# Reading a minibinder interface with acylphosphatase

The starting design was a 66-residue minibinder with a leading loop and two helices. It had no reliably predicted position on its target, an acylphosphatase from Chlamydiota.

Target sequence: MKEIIQLHAVFKGNVQGVFFRQHIKEYAEKLNVKGYVKNLKNGSVEMIAISDKQTLQTLLDQIIKKPGQGSISNIEKNYSKQNLKKFENFEILY

Starting binder sequence: NEDDEEGEDGYTKKERREMKERDRVRLLMMKNLKREVAEKGLPLSHSQMEAIVDRATAAWAKANLQ

Predicted starting complex, target first:
Amino acid sequence: MKEIIQLHAVFKGNVQGVFFRQHIKEYAEKLNVKGYVKNLKNGSVEMIAISDKQTLQTLLDQIIKKPGQGSISNIEKNYSKQNLKKFENFEILY
Amino acid sequence: NEDDEEGEDGYTKKERREMKERDRVRLLMMKNLKREVAEKGLPLSHSQMEAIVDRATAAWAKANLQ
């Protein structure tokens, strides 16, 4: 039985204005992962993703290996098992 | 003024509205470029099309957003 958890990730680097959020949304949808991505004013991209840990690791691997035209310099990650946010889909938020 | 108030993410309502409009224009430009590539048989990869569209969107934003 797979436990559902939350990944909060902040992607640093050249990640805004290069279809990065759209690539993440496409990967998340293919993996049936719920949550969101949004730009932060400091130039980074925030993601909240809800799934089992193995699926979240697969999602991160896909983002890292194929970020599109962008480049990732660092990822801040935090996994949580409590107070999970609820989402019906995976969306780009503004 | 409500448009100038910063949210918790550091953006104002005006800035979020402009980001959404920029994304809409970028996606429309990509749709139009994909159609042109298909009609003319242009030898462009998806990655090359993204780069073209990103540059065009940046030019559009400079001309149309503050």

All structures and outcomes here were computed, and none was confirmed by experiment. Each step compared a variant with the parent sequence, meaning the best design up to that point. Mutations always refer to the binder.

## Step 1: G10T, E15Q, L27Q

I'd call G10T with E15Q and L27Q a predicted loser for binding. These mutations changed one loop position and two in the first helix. Neither design had a dependable placement, so contacts could not explain the difference. The start remained the parent sequence.

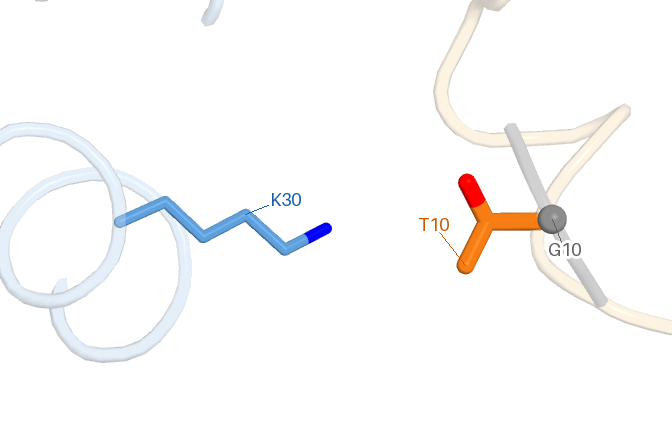
G10T near target Lys30, with the old binder laid onto the new pose; old side chains are gray, new ones orange and target residues blue. Each close-up shows one of several predicted models, with close polar atoms joined by dashes; only those that persist from model to model count as bonds in the text.

## Step 2: Y11W

With Y11W, predicted affinity improved greatly over the parent sequence. The previously unplaced binder now had a defined pose, in which loop residue Trp11 hydrogen-bonded to the backbone of target Asn39 and lay against Asn39, Leu40 and Lys41. The broad indole ring probably anchored the loop by offering both a packing surface and a hydrogen-bond donor. Y11W was carried forward.

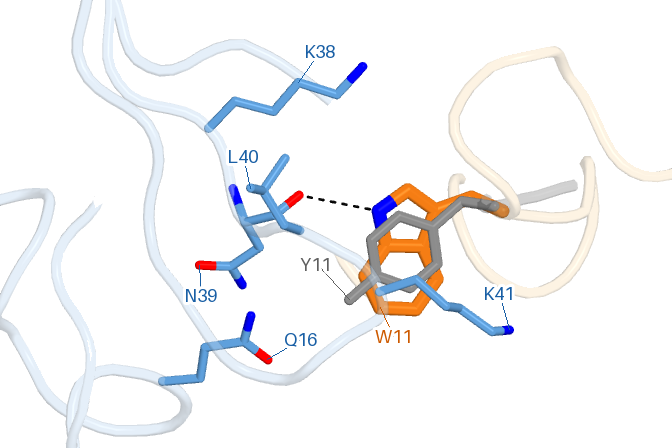
Y11W beside target Gln16, Lys38, Asn39, Leu40 and Lys41.

## Step 3: D9N, W11Y, D54T

Computed affinity following D9N, W11Y and D54T turned out lower. In the binder's loop, neutral Asn9 gave up the salt bridge to target Lys38, while Tyr11 lost contact with target Asn39 and bonded to the Leu40 and Lys41 backbone instead. In the second helix, Thr54 only grazed target Val18 and Phe19, where aspartate had packed. Any of these could have contributed, and none was kept.

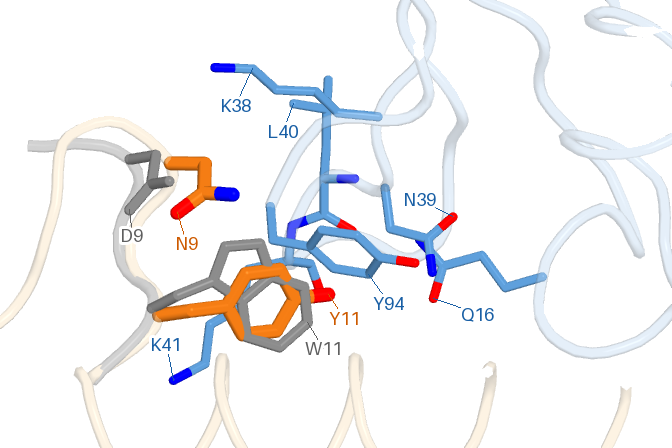
W11Y and D9N with target Lys38, Asn39, Leu40 and Lys41.

## Step 4: E15F, D54N

For this binder, E15F with D54N severely hindered predicted binding. In the parent sequence, Glu15 formed a salt bridge with target Lys41, and Asp54 rested on target Val18 and Phe19. The variant could not be placed reliably. Losing the charge pair was a plausible cause, though the two mutations were not separated.

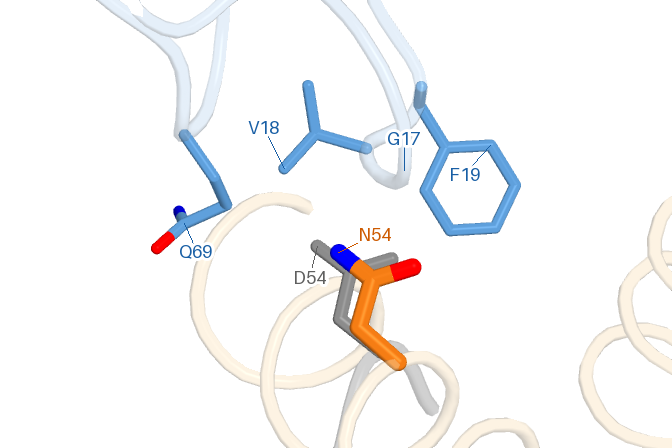
D54N laid onto the earlier pose, near target Gly17, Val18, Phe19 and Gln69.

## Step 5: K20L

The K20L variant was predicted to be a far weaker binder than the parent sequence. Lys20, in the binder's first helix, had leaned against target Tyr94, and with leucine the pose became uncertain. Lysine's long, flexible chain may have reached the ring in a way that shorter, branched leucine could not.

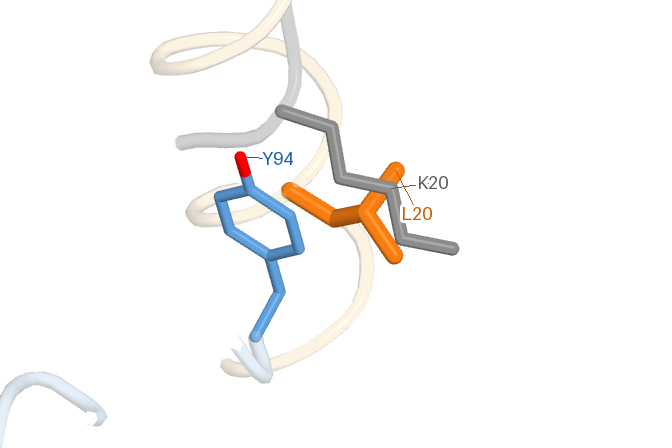
K20L beside target Tyr94.

## Step 6: M30L, D54T

I'd call M30L with D54T a predicted winner for binding. Leu30, in the first helix, packed against target Phe19 as methionine had. Thr54 traded aspartate's packing for light contact with target Gly17, Val18, Phe19 and Gln69. These contacts did not explain the gain, and neither mutation could take sole credit. Both joined Y11W in the parent sequence.

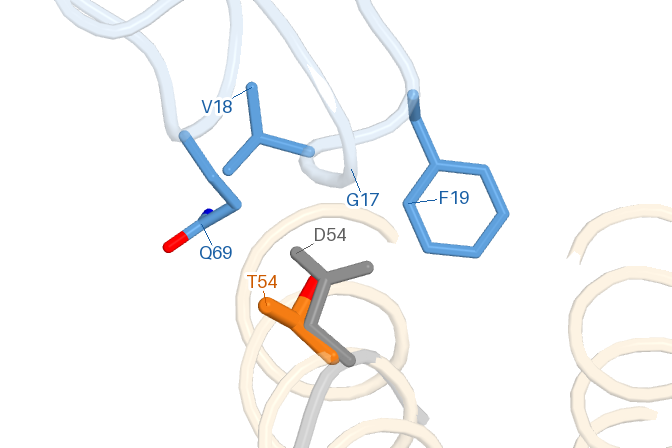
D54T among target Gly17, Val18, Phe19 and Gln69.

## Step 7: D23Y

With D23Y, modelled affinity fell sharply relative to the parent sequence. Asp23, in the first helix, had formed a salt bridge with target Arg21 while hydrogen-bonding to and packing against target Tyr94. The variant had no trustworthy pose. A bulky, neutral ring probably could not replace a compact carboxylate serving both partners.

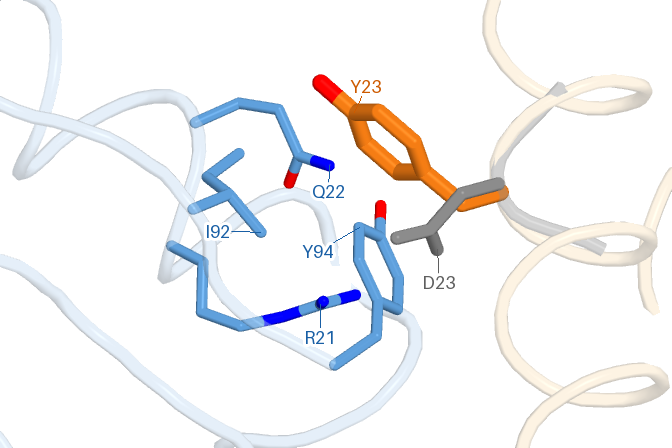
D23Y laid onto the earlier pose, with target Arg21, Gln22, Ile92 and Tyr94.

## Step 8: E50Y, T54N

Predicted affinity following E50Y and T54N turned out much lower. In the second helix, Tyr50 packed against target Phe19, His23 and Gln69 but lacked glutamate's hydrogen bond to His23, while Asn54 rested on Phe19. Farther away, binder Gly10 lost its backbone hydrogen bond to target Lys41. The added packing apparently did not make up for the missing polar contacts.

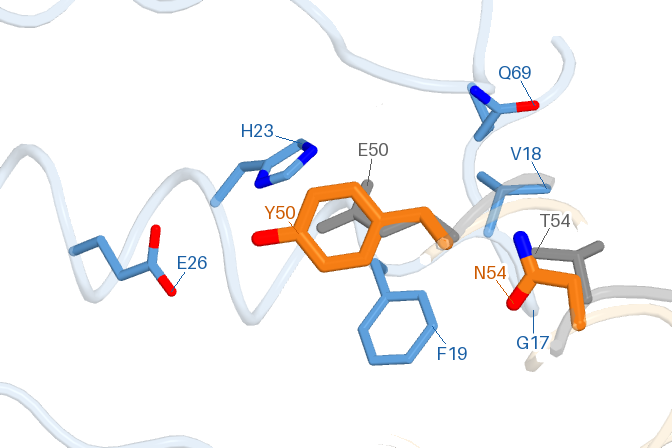
E50Y and T54N near target Val18, Phe19, His23 and Gln69.

## Step 9: W11Y

For this binder, W11Y alone hindered predicted binding. Tyr11 still lay against target Leu40 and Lys41 and hydrogen-bonded to their backbone, but tryptophan's packing and hydrogen bond with Asn39 were gone. This isolated reversal suggested that the larger ring's reach to Asn39 mattered, and Trp11 stayed.

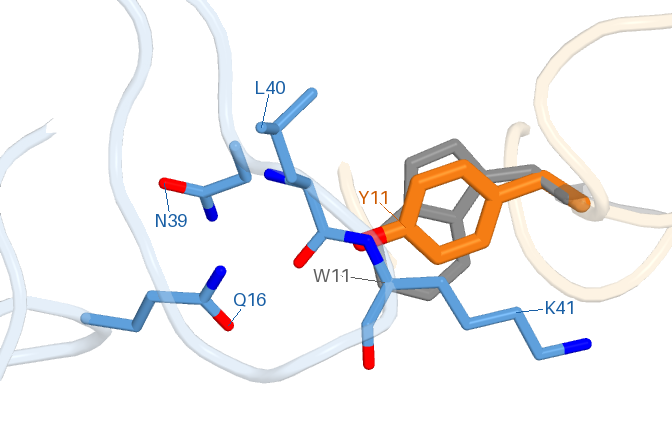
W11Y beside target Gln16, Asn39, Leu40 and Lys41.

## Step 10: L27M, L30S, E50R

The variant with L27M, L30S and E50R was modelled as a far weaker binder than the parent sequence. Met27 met target Phe19 and Gln22 more fully than leucine had, and Ser30 still touched Phe19, though serine offers little nonpolar surface. Arg50 gained a salt bridge to target Glu26 but lost contact with target His23. New contacts therefore did not guarantee a better design.

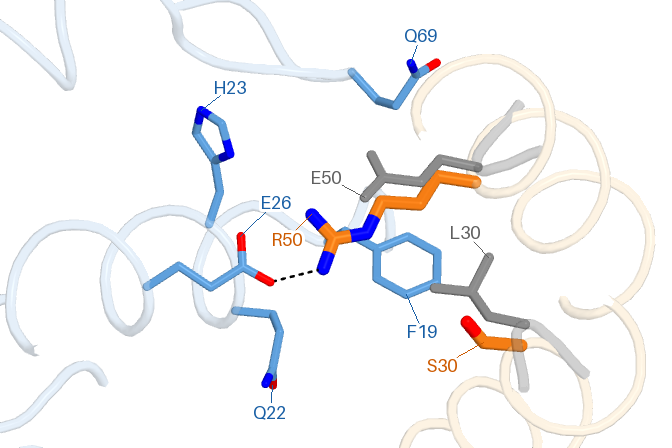
E50R and L30S with target Phe19, Gln22, His23, Glu26 and Gln69.

## Step 11: G10D

I'd call G10D a heavy loser for predicted binding. The backbone of binder Gly10 had hydrogen-bonded to target Lys41, whereas the variant found no dependable placement. Glycine permits backbone angles that other residues disfavor, so aspartate may have distorted the loop next to Trp11.

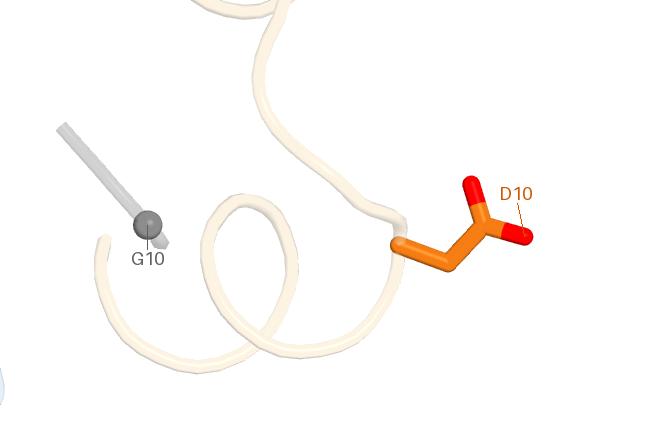
G10D laid onto the earlier pose, with no target residue close enough to draw.

## Step 12: D9L, E15I, L30P

With D9L, E15I and L30P, expected affinity dropped far below that of the parent sequence. The mutations removed the acids that paired with target Lys38 and Lys41, and put proline where Leu30 had met target Phe19. No clear pose remained. Lost charge pairing and a proline-disrupted helix were both reasonable explanations.

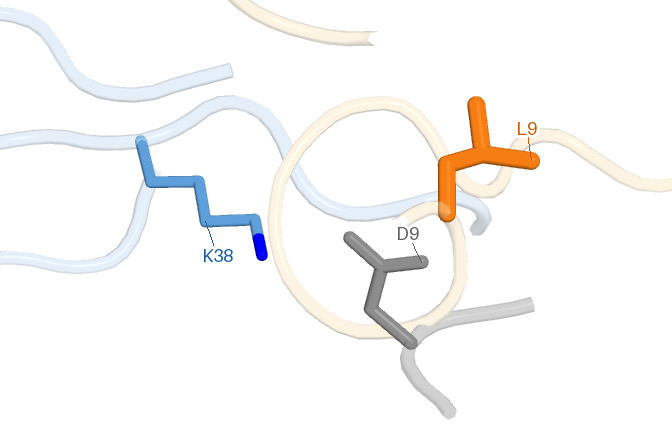
D9L laid onto the earlier pose, beside target Lys38.

## Step 13: E15V, R16M, E50Y

Computed affinity following E15V, R16M and E50Y turned out far lower, and the pose was uncertain. Binder Glu15 had paired with target Lys41, and Glu50 had hydrogen-bonded to target His23. Binder Arg16 had packed against target Tyr94 and bonded to its backbone, despite sitting near the like charge of target Lys38. Any relief of that repulsion was apparently outweighed.

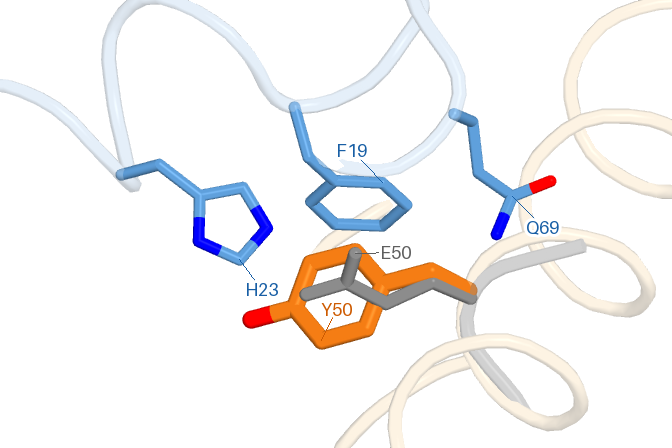
E50Y laid onto the earlier pose, near target Phe19, His23 and Gln69.

## Step 14: R16Y, E50D, T54I

For this binder, R16Y, E50D and T54I together greatly hindered modelled binding. Tyrosine replaced the arginine that had engaged target Tyr94, and isoleucine added bulk near target Val18. Asp50 kept its charge but may have been too short to reach target His23. Without a reliable pose, the cause stayed unresolved.

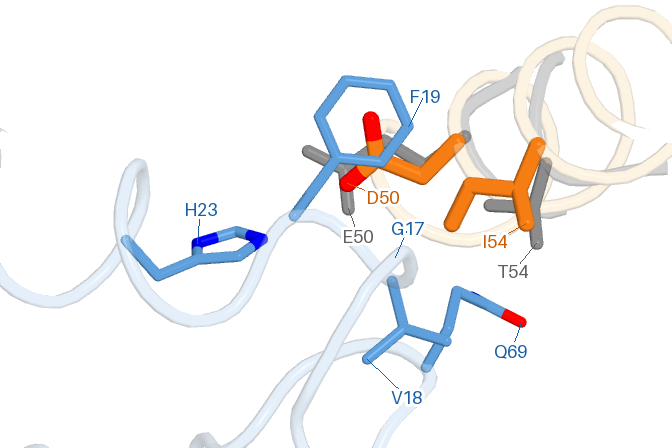
E50D and T54I laid onto the earlier pose, with target Gly17, Val18, Phe19, His23 and Gln69.

## Step 15: D23P, L30I, E50K

The variant with D23P, L30I and E50K was predicted to bind far more weakly than the parent sequence, and its placement was unclear. Pro23 removed the acid facing target Arg21 and risked bending the first helix. Ile30 changed the branching beside target Phe19, and Lys50 reversed the charge beside target His23. Their separate effects were unknown.

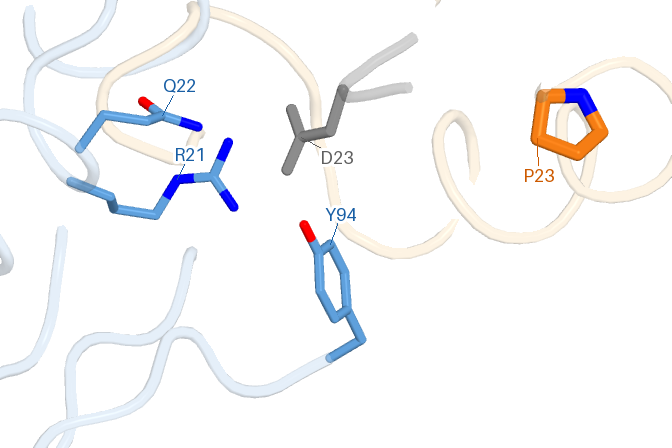
D23P laid onto the earlier pose, near target Arg21, Gln22 and Tyr94.

## Step 16: G10Y, D23K, L27F

I'd call G10Y with D23K and L27F a predicted loser by a wide margin. The loop lost its glycine, a positive charge replaced the partner of target Arg21, and a large ring replaced a leucine that had only brushed target Phe19 and Gln22. No convincing pose emerged, as with the single mutations at positions 10 and 23.

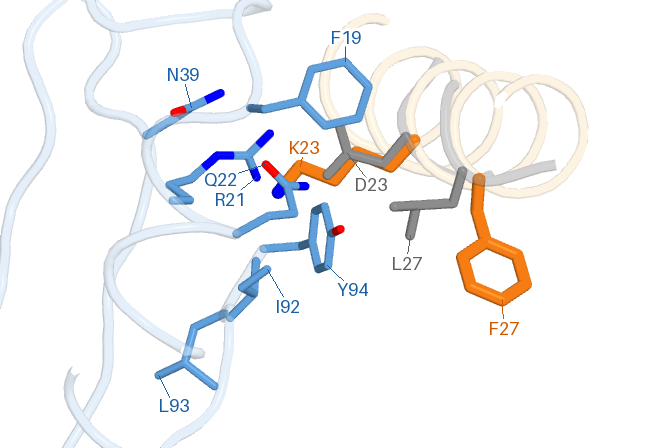
D23K and L27F laid onto the earlier pose, with target Phe19, Arg21, Gln22 and Tyr94.

## Step 17: D4L, R22Q, R26Q

With D4L, R22Q and R26Q, predicted affinity improved over the parent sequence. In the first helix, Arg26 had sat close to the like charge of target Arg21. Neutral Gln26 kept the packing against target Phe19 and added a hydrogen bond to the backbone of target Gly17. Binder Glu50 also gained packing against target Gln69.

Binder positions 4 and 22 made no consistent target contact before or after. R26Q thus offered the most direct explanation, but it was not tested alone. All three mutations were carried forward.

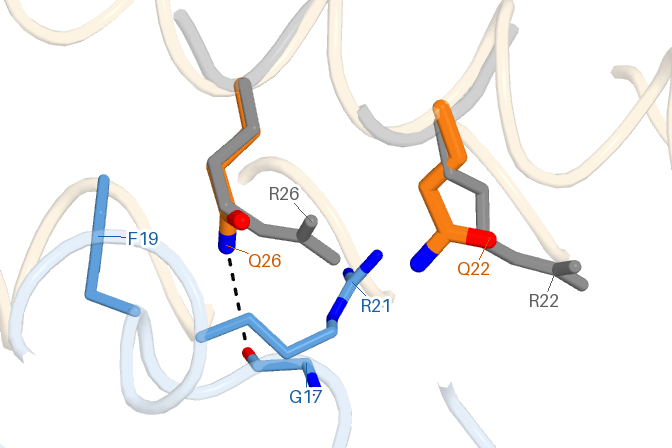
R26Q and R22Q with target Gly17, Phe19 and Arg21.

## Step 18: Q26H

Modelled affinity following Q26H turned out much lower. His26 lay against target Val18 and Phe19 but lost the hydrogen bond to the Gly17 backbone. The rigid ring probably could not position a donor as glutamine's flexible amide had, and Gln26 stayed.

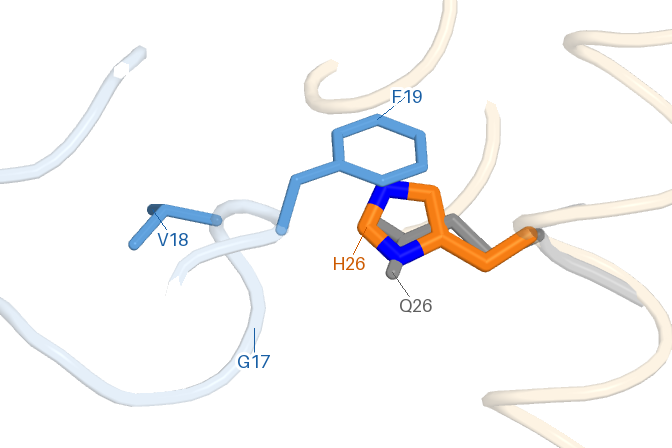
Q26H beside target Gly17, Val18 and Phe19.

## Step 19: E15D, D23E

For this binder, E15D with D23E strongly hindered predicted binding. Asp15 still paired with target Lys41, and Glu23 still engaged target Arg21 and Tyr94. Elsewhere, however, binder Gly10 lost its hydrogen bond to Lys41, and binder Met19 came away from Tyr94. Keeping the salt bridges with acids of different lengths may have shifted the binder. Neither mutation was kept.

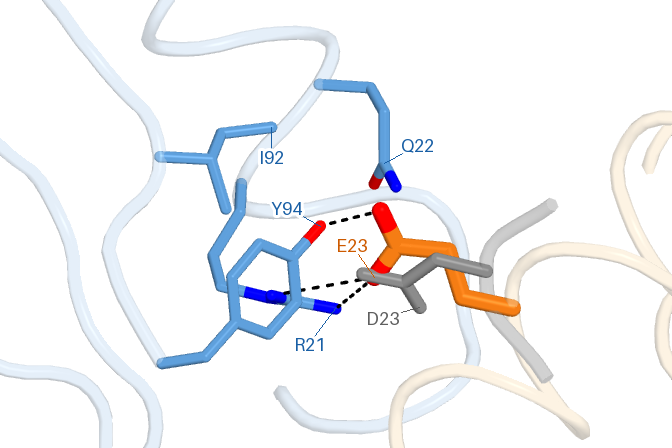
D23E with target Arg21, Gln22, Ile92 and Tyr94.

## The best design and what the target favored

The best design was the variant from step 17, carrying D4L, Y11W, R22Q, R26Q, M30L and D54T. It ranked far above the start in predicted binding and had a confidently modelled interface.

Final binder sequence: NEDLEEGEDGWTKKERREMKEQDRVQLLMLKNLKREVAEKGLPLSHSQMEAIVTRATAAWAKANLQ

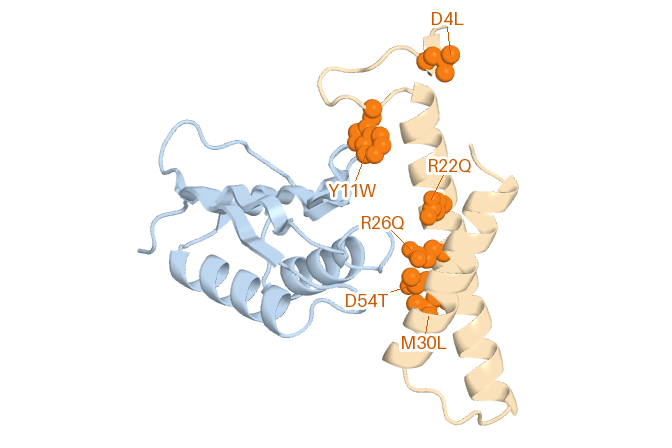
The whole final complex, with the target pale blue, the binder pale orange and side chains that differ from the start as orange spheres.

Along the target's stretch from Lys38 to Lys41, the predictions favored tryptophan at binder position 11 and glycine at 10, both supported by single mutations. Binder Asp9 and Glu15 supplied acids for the two lysines, although these were only changed alongside other positions.

Around target Arg21 and Tyr94, the predictions favored a short acid at binder position 23, with the long side chains of Arg16, Met19 and Lys20 lying against the tyrosine.

Around target Phe19, they favored nonpolar packing bordered by hydrogen bonds. Binder Leu30 and Val53 met the ring, and Thr54 met target Val18. Binder Gln26, Glu50 and Ser47 bonded to the target's Gly17 backbone, His23 and Gln69, respectively. Positions 19, 47 and 53 were never varied, so their roles rested on the modelled structure alone.

The predictions argued against tyrosine at 11 or 23, aspartate at 10, leucine at 20 and histidine at 26. With less certainty, since the mutations came in groups, they also disfavored proline in the first helix, positive charge near target Arg21, and removing, reversing or resizing the acids at binder positions 15, 23 and 50.